User: The target is a winged helix-turn-helix transcriptional regulator from Streptomyces.

Target sequence: MCLCACVAGLFGEDLLQREYRGDRAVLAYVAVHPGATQRNVARAIGISERVAARSLDRLVDDDLLAVASDGATPAALRSYRLAS

Starting nanobody sequence: EVQLVESGGGLVQPGGSLTLSCAASGFTFEVLYDAWYRQAPGKKRELVAGIFENGALVYDDSVKGRFTISRDNAKNSVYLQMNSLRAEDTAVYYCARLIVKEDGRLALVWGQGTLVTVSS

In silico complex, binder last:
Amino acid sequence: MCLCACVAGLFGEDLLQREYRGDRAVLAYVAVHPGATQRNVARAIGISERVAARSLDRLVDDDLLAVASDGATPAALRSYRLAS
Amino acid sequence: EVQLVESGGGLVQPGGSLTLSCAASGFTFEVLYDAWYRQAPGKKRELVAGIFENGALVYDDSVKGRFTISRDNAKNSVYLQMNSLRAEDTAVYYCARLIVKEDGRLALVWGQGTLVTVSS
Repeated sequence: MCLCACVAGLFGEDLLQREYRGDRAVLAYVAVHPGATQRNVARAIGISERVAARSLDRLVDDDLLAVASDGATPAALRSYRLAS
Repeated sequence: EVQLVESGGGLVQPGGSLTLSCAASGFTFEVLYDAWYRQAPGKKRELVAGIFENGALVYDDSVKGRFTISRDNAKNSVYLQMNSLRAEDTAVYYCARLIVKEDGRLALVWGQGTLVTVSS
């Protein structure tokens, strides 16, 4: 394993840990506010809508959240709930 | 590796009370959130009450003033005191725990559920 790969792995793990810490806040907010939109989450957590979207997508992919709005809803207004 | 076991469900009259218990066992992960959910026949599972690691509380509007969630860290247990029970509270009650796994990923762990029936 070269030095560059080790450094990249360290940075990758640090960035991943930061994203997972942000995911904690997003998941907790949606747990308290079922039906929260991407915009609601961004404003409540103090992150951009882009960062909120990535977090919400990741949580849906991990089956921790589910999309509650229909498929025609614009991304910023897409709503979420805890997966059941 | 983490297991949650609910107890305390049963048959109770309207206006009565029950205390549900949730005992956690197994490997100790960082815990972010404990909650009670319920599922009535033909309905989706819904949040009843939650307690965050910092002690912040959340309640569904339909149970505010009647239900109280609490946690006993020494016993690794979470409780739901249910007072002034109504027929519409009839459901299977589940405890859930949000943990941080060793890789930093989040996981929601569920118990098997305990049935609460409110009937005259």

Reply: Every structure, gain, loss and tie here is a computational estimate rather than a measurement.

User: With the starting nanobody as the reference, what does the substitution G104L do?

Reply: G104L is predicted to bind worse. In the reference, G104 sits in CDR3 and just grazes target Q17 and Y20. The variant cannot be placed reliably on the target, so its contacts are unknown. Glycine fits tight spaces and allows unusual backbone angles, and leucine may be too bulky or too restrictive here.

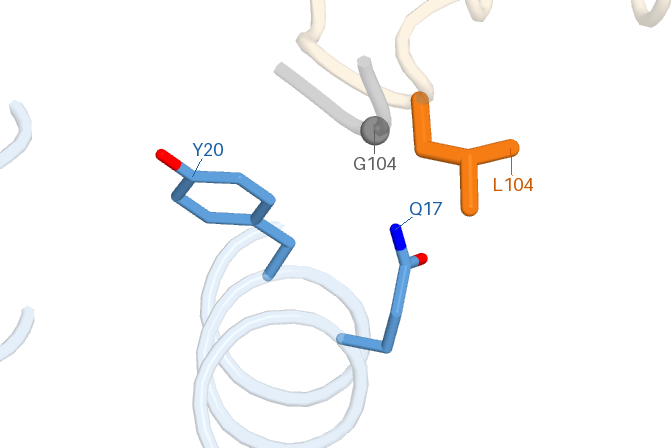
G104L laid onto the reference pose, with the old residue in gray, the new one in orange and target Q17 and Y20 in blue. These views use one predicted model apiece and draw its polar contacts as dashes; the description keeps to bonds found in a majority of the models.

User: What about L98E, also in CDR3?

Reply: Predicted binding is weaker with L98E. The original leucine rests against L27 on a target helix, and the variant has no dependable pose. Burying a charged glutamate against leucine would cost it its surrounding water without supplying a polar partner, which is a plausible reason for the loss.

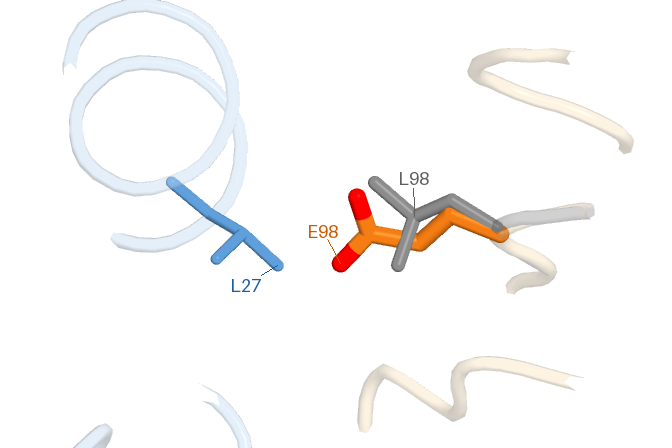
L98E laid onto the reference pose, beside target L27.

User: How does L106I fare?

Reply: It scores below the reference. L106 in CDR3 lies against target D23, R24 and L27, while the position of the isoleucine variant is uncertain. The two side chains are equal in size, but isoleucine branches closer to the backbone, suggesting that shape matters here as well as hydrophobicity.

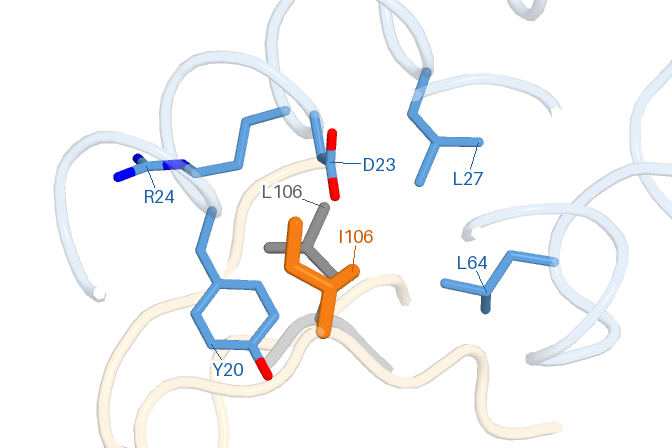
L106I with target Y20, D23, R24, L27 and L64.

User: And an aromatic ring at that position, L106Y?

Reply: L106Y is computed to be unfavorable. No trustworthy arrangement replaces the leucine's contacts with target D23, R24 and L27. Tyrosine brings both a ring and a polar hydroxyl, and this trial cannot tell which is responsible.

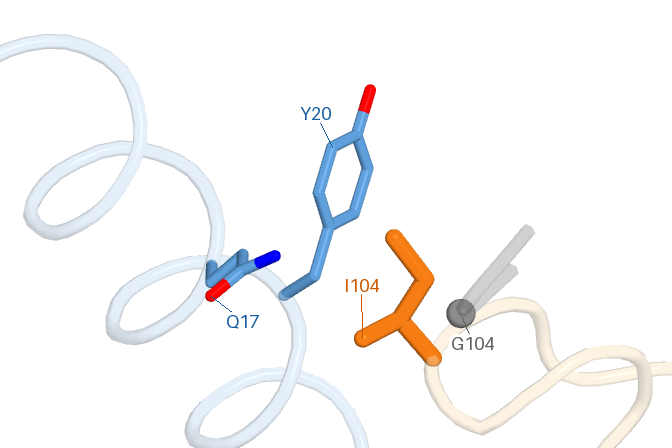
L106Y with target Y20, R21, D23, R24, L27 and L64.

User: What happens with G104I?

Reply: This variant is predicted to bind worse. The glycine lightly touches target Q17 and Y20, but with isoleucine the complex is not modelled with confidence. As with leucine, a bulky side chain may crowd the loop or change how it bends.

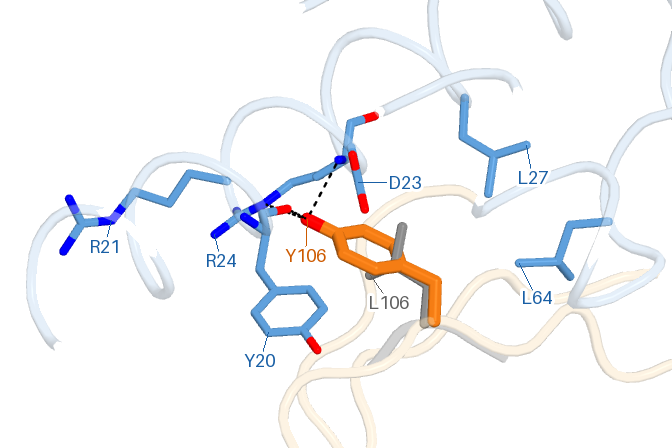
G104I near target Q17 and Y20.

User: What is the effect of R105L?

Reply: R105L scores below the reference. This CDR3 arginine leans on target Y20 and forms a salt bridge with target D62. Leucine could in principle meet the ring but cannot pair with the charge. That may explain the result, although the variant's pose is too uncertain to check.

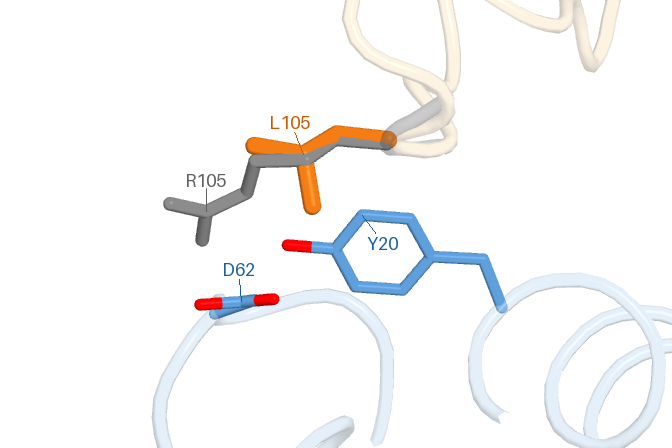
R105L laid onto the reference pose, with target Y20 and D62.

User: How does a charged residue do in G104E?

Reply: Predicted binding is weaker, and the starting nanobody remains the reference. The glycine's light contact with target Q17 and Y20 again gives way to an uncertain pose. Since hydrophobic and charged replacements both lose, the likely common factor is giving up glycine's small size or flexibility.

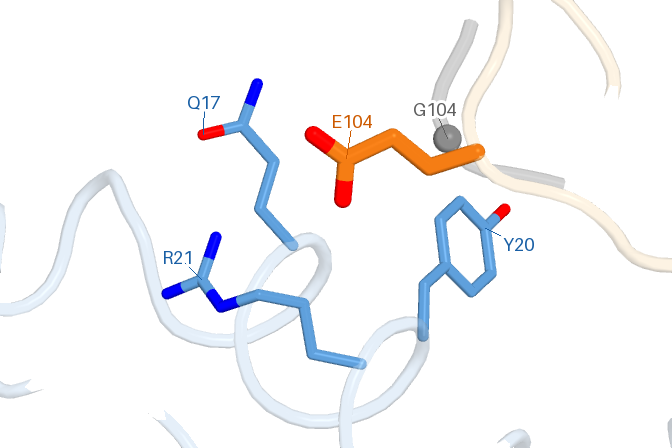
G104E with target Q17, Y20 and R21.

User: What about D103S and L106F together?

Reply: The pair scores far above the reference and takes its place. In CDR3, D103 only skims target Q17 and Y20, and S103 makes no lasting contact. F106 keeps the leucine's contacts with target D23, R24 and L27 and also reaches Y20 and L64. Elsewhere, binder E53 gains a salt bridge with target R24, and binder W110 meets target S84. Binder V100 and R105 lose their packing against target R24 and Y20, respectively.

The ring plausibly fills a largely hydrophobic site more fully, and tyrosine's earlier loss may reflect its hydroxyl. However, neither substitution is tested alone, so the gain belongs to the pair.

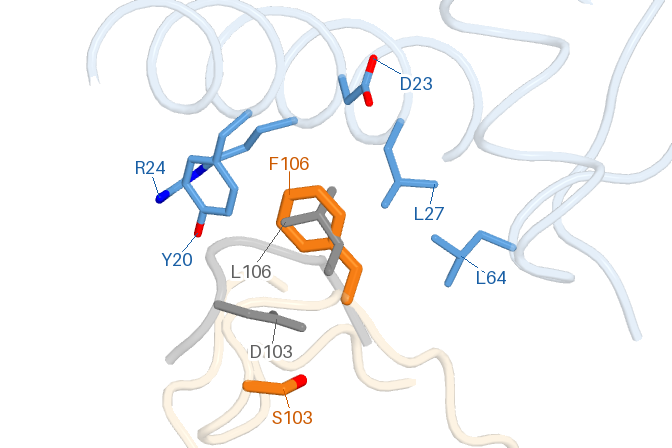
L106F and D103S with target Y20, D23, R24, L27 and L64.

User: From this new reference, what does F106D do?

Reply: F106D is predicted to bind far worse. The phenylalanine spans target Y20, D23, R24, L27 and L64, whereas the aspartate variant has no reliable placement. A short, charged side chain probably cannot cover the two leucines, and it may also be repelled by target D23.

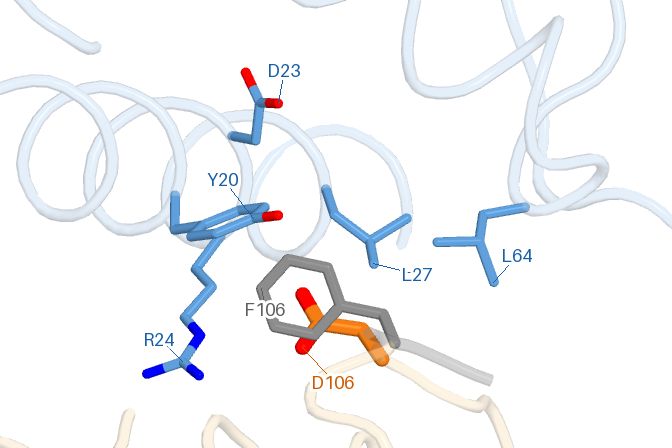
F106D with target Y20, D23, R24, L27 and L64.

User: And V100F?

Reply: It is computed to be strongly unfavorable. In the reference, V100 in CDR3 makes only glancing contact with target Y20, and the prediction for the variant does not settle on a binding mode. A large ring might disturb the loop, but that faint contact does not explain so large a drop.

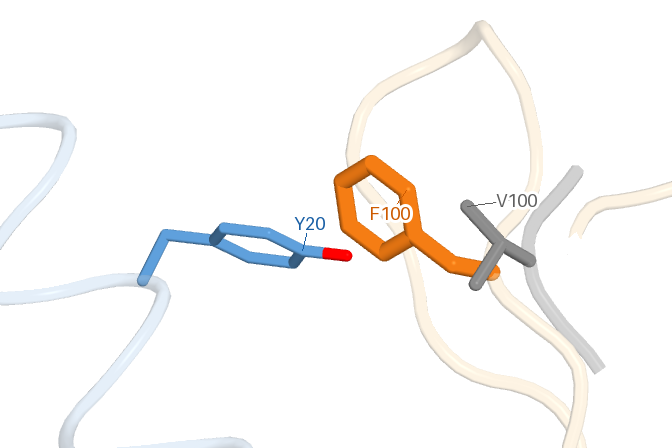
V100F beside target Y20.

User: How do F106N and L108D fare in combination?

Reply: Together they score far below the reference. Before the change, F106 covers the patch around target L27 and L64, and L108, also in CDR3, rests on target L82. Afterward, the pose is unresolved. Both substitutions put polar groups where hydrophobic side chains meet target leucines, so either or both could be responsible.

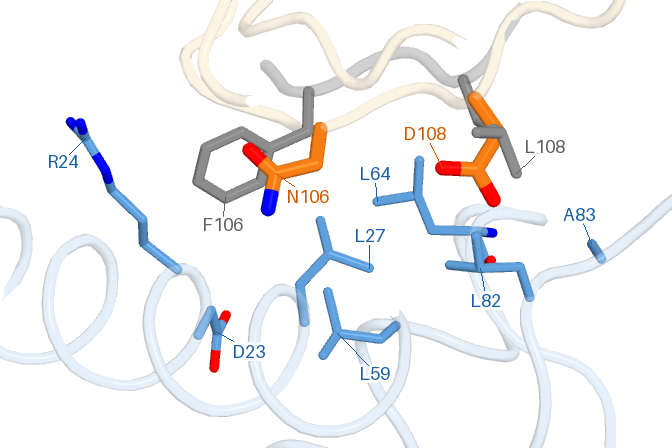
F106N and L108D laid onto the reference pose, with target D23, R24, L27, L59, L64, L82 and A83.

User: What does Y33F do in CDR1?

Reply: Predicted binding is stronger, and Y33F joins the reference. Both rings sit against target A31 and V32. Binder L108 gains contact with target A83, while binder W110 loses contact with target S84. The substitution removes only a hydroxyl, which suggests that this nonpolar stretch of helix suits a fully nonpolar ring.

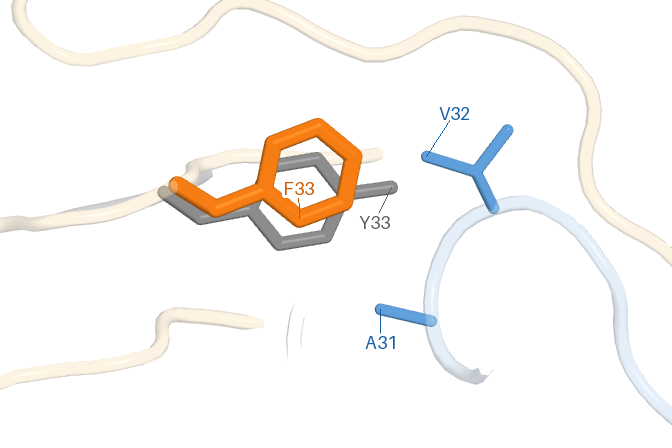
Y33F with target A31 and V32.

User: What about V58L with L98V?

Reply: That combination is predicted to bind far worse. Binder position 58, in CDR2, still touches target V32, and position 98 still touches target L27, but binder L108 loses target A83. The shorter valine may fill its space less well, or the longer leucine may crowd its neighbors. The largely unchanged contacts do not decide between these possibilities.

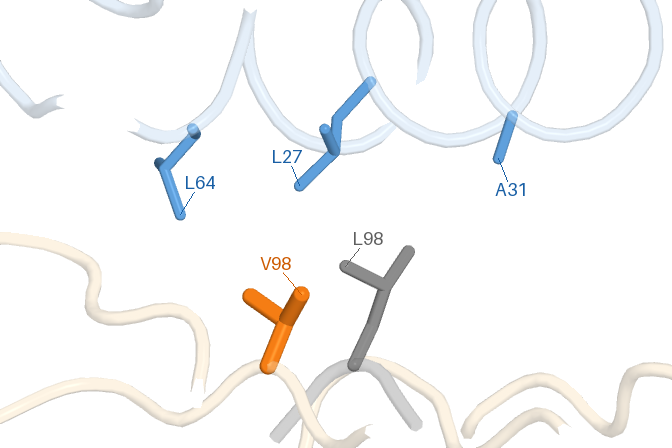
L98V with target L27, A31 and L64.

User: And V58T with K101R?

Reply: This pair scores about level with the reference and is not carried forward. Threonine resembles valine in shape and keeps the contact with target V32. At CDR3 position 101, neither lysine nor arginine engages the target consistently. Both changes appear tolerated, at least together.

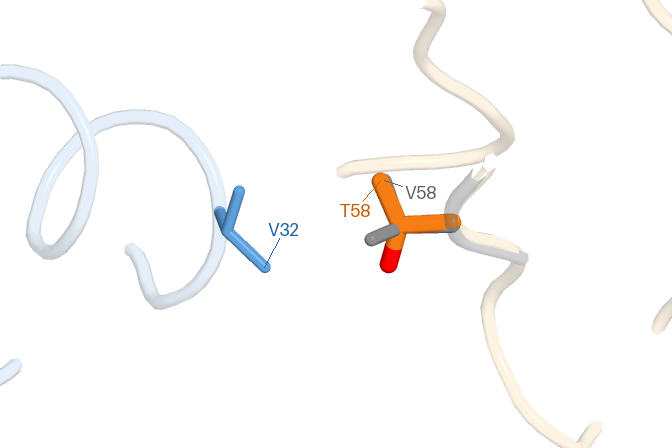
V58T beside target V32.

User: How does the trial with L32V and R105N turn out?

Reply: It is computed to be unfavorable. In CDR1, leucine and valine at position 32 both lie against target R24. Binder R105 only brushes target D62 in this reference, and N105 has no persistent partner. Binder L108 also loses target A83. Reduced packing or the missing positive charge could contribute, but the trial does not separate them.

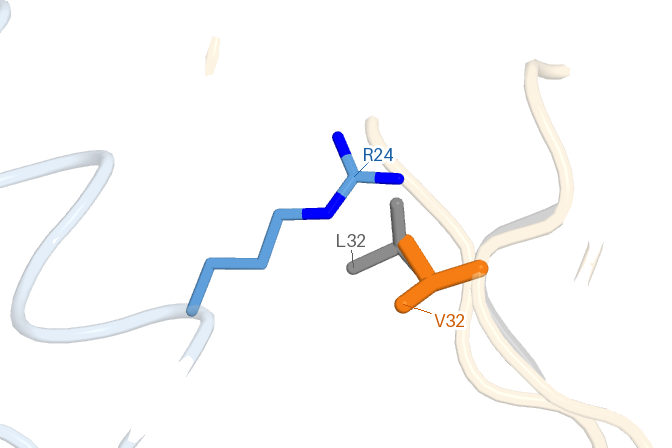
L32V beside target R24.

User: What happens with F52G in CDR2?

Reply: F52G is predicted to bind better, and the variant becomes the reference. F52 presses against target A28 and V32, whereas glycine scarcely reaches target V32. Other contacts shift. Binder F33 gains target L82, and in the framework Y37 meets target S84 while the backbone of R45 hydrogen-bonds to that same serine. In exchange, binder Y37 loses its packing with target L82 and its hydrogen bond to the backbone of target A31, and binder L47 leaves target V32.

Removing the ring may let the nanobody settle differently, so a side chain that makes contacts is not necessarily helping.

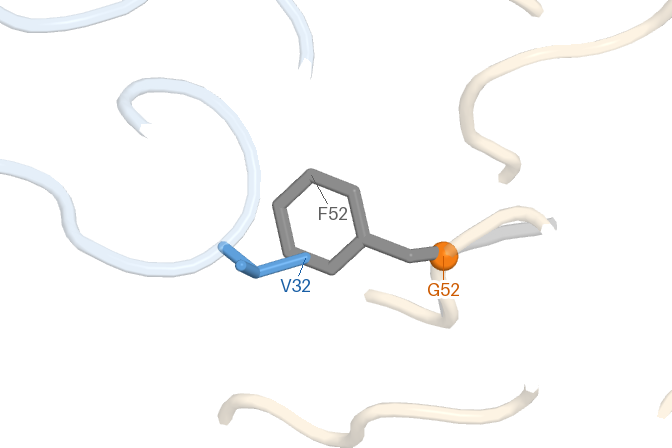
F52G near target V32, with the previous binder laid onto the new pose.

User: What does E53L do next to it?

Reply: Predicted binding is about the same, so the reference keeps E53. The glutamate's salt bridge with target R24 is replaced by leucine contact with target A28, and binder F106 picks up target Y20. The new packing may offset the lost charge pair, or that pair may add little because binder E30 also pairs with target R24 in the reference.

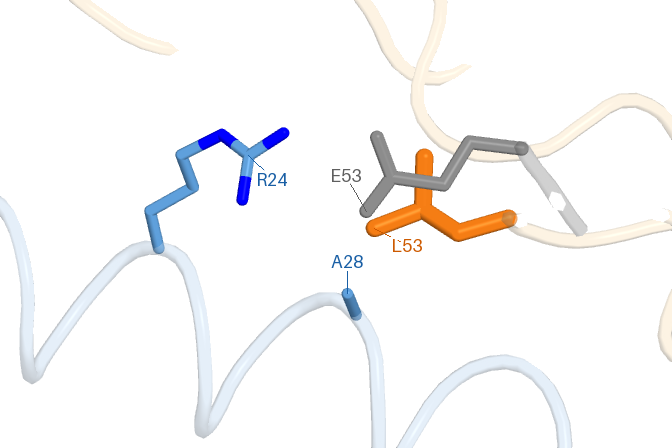
E53L with target R24 and A28.

User: Which design comes out best overall?

Reply: The best carries Y33F, F52G, D103S and L106F. It scores far above the starting nanobody, and its interface is predicted with confidence.

Its sequence is: EVQLVESGGGLVQPGGSLTLSCAASGFTFEVLFDAWYRQAPGKKRELVAGIGENGALVYDDSVKGRFTISRDNAKNSVYLQMNSLRAEDTAVYYCARLIVKESGRFALVWGQGTLVTVSS

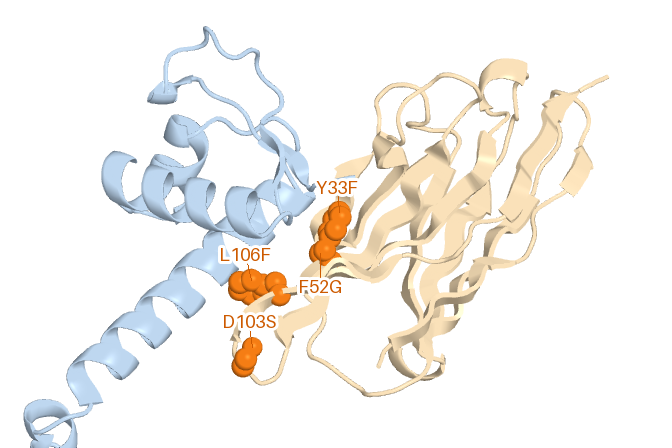
The whole final complex, with the target in pale blue, the binder in pale orange and the side chains that differ from the start as orange spheres.

User: What does this target want from a binder?

Reply: The predictions favor a hydrophobic center with polar contacts around it. Phenylalanine at binder position 106 covers target D23, R24, L27, L59 and L64, with leucine at 98 also against target L27. Phenylalanine at binder position 33 meets target A31, V32 and L82, and a compact side chain such as valine at 58 meets target V32 and P34.

Around that center, binder E30 and E53 pair with target R24, although leucine does about as well at 53, and binder L32 lies along the same arginine. Framework Y37, R45 and W110 gather at target S84. Glycine is preferred over phenylalanine at binder position 52, and over leucine, isoleucine or glutamate at 104.

The predictions argue against acidic residues at binder positions 98 and 106, isoleucine or tyrosine at 106, phenylalanine at 100 and leucine at 105. They also disfavor F106N with L108D, V58L with L98V, and L32V with R105N, though only as pairs. They favor side chains that match both the shape and the polarity of each site, and added bulk alone is not enough.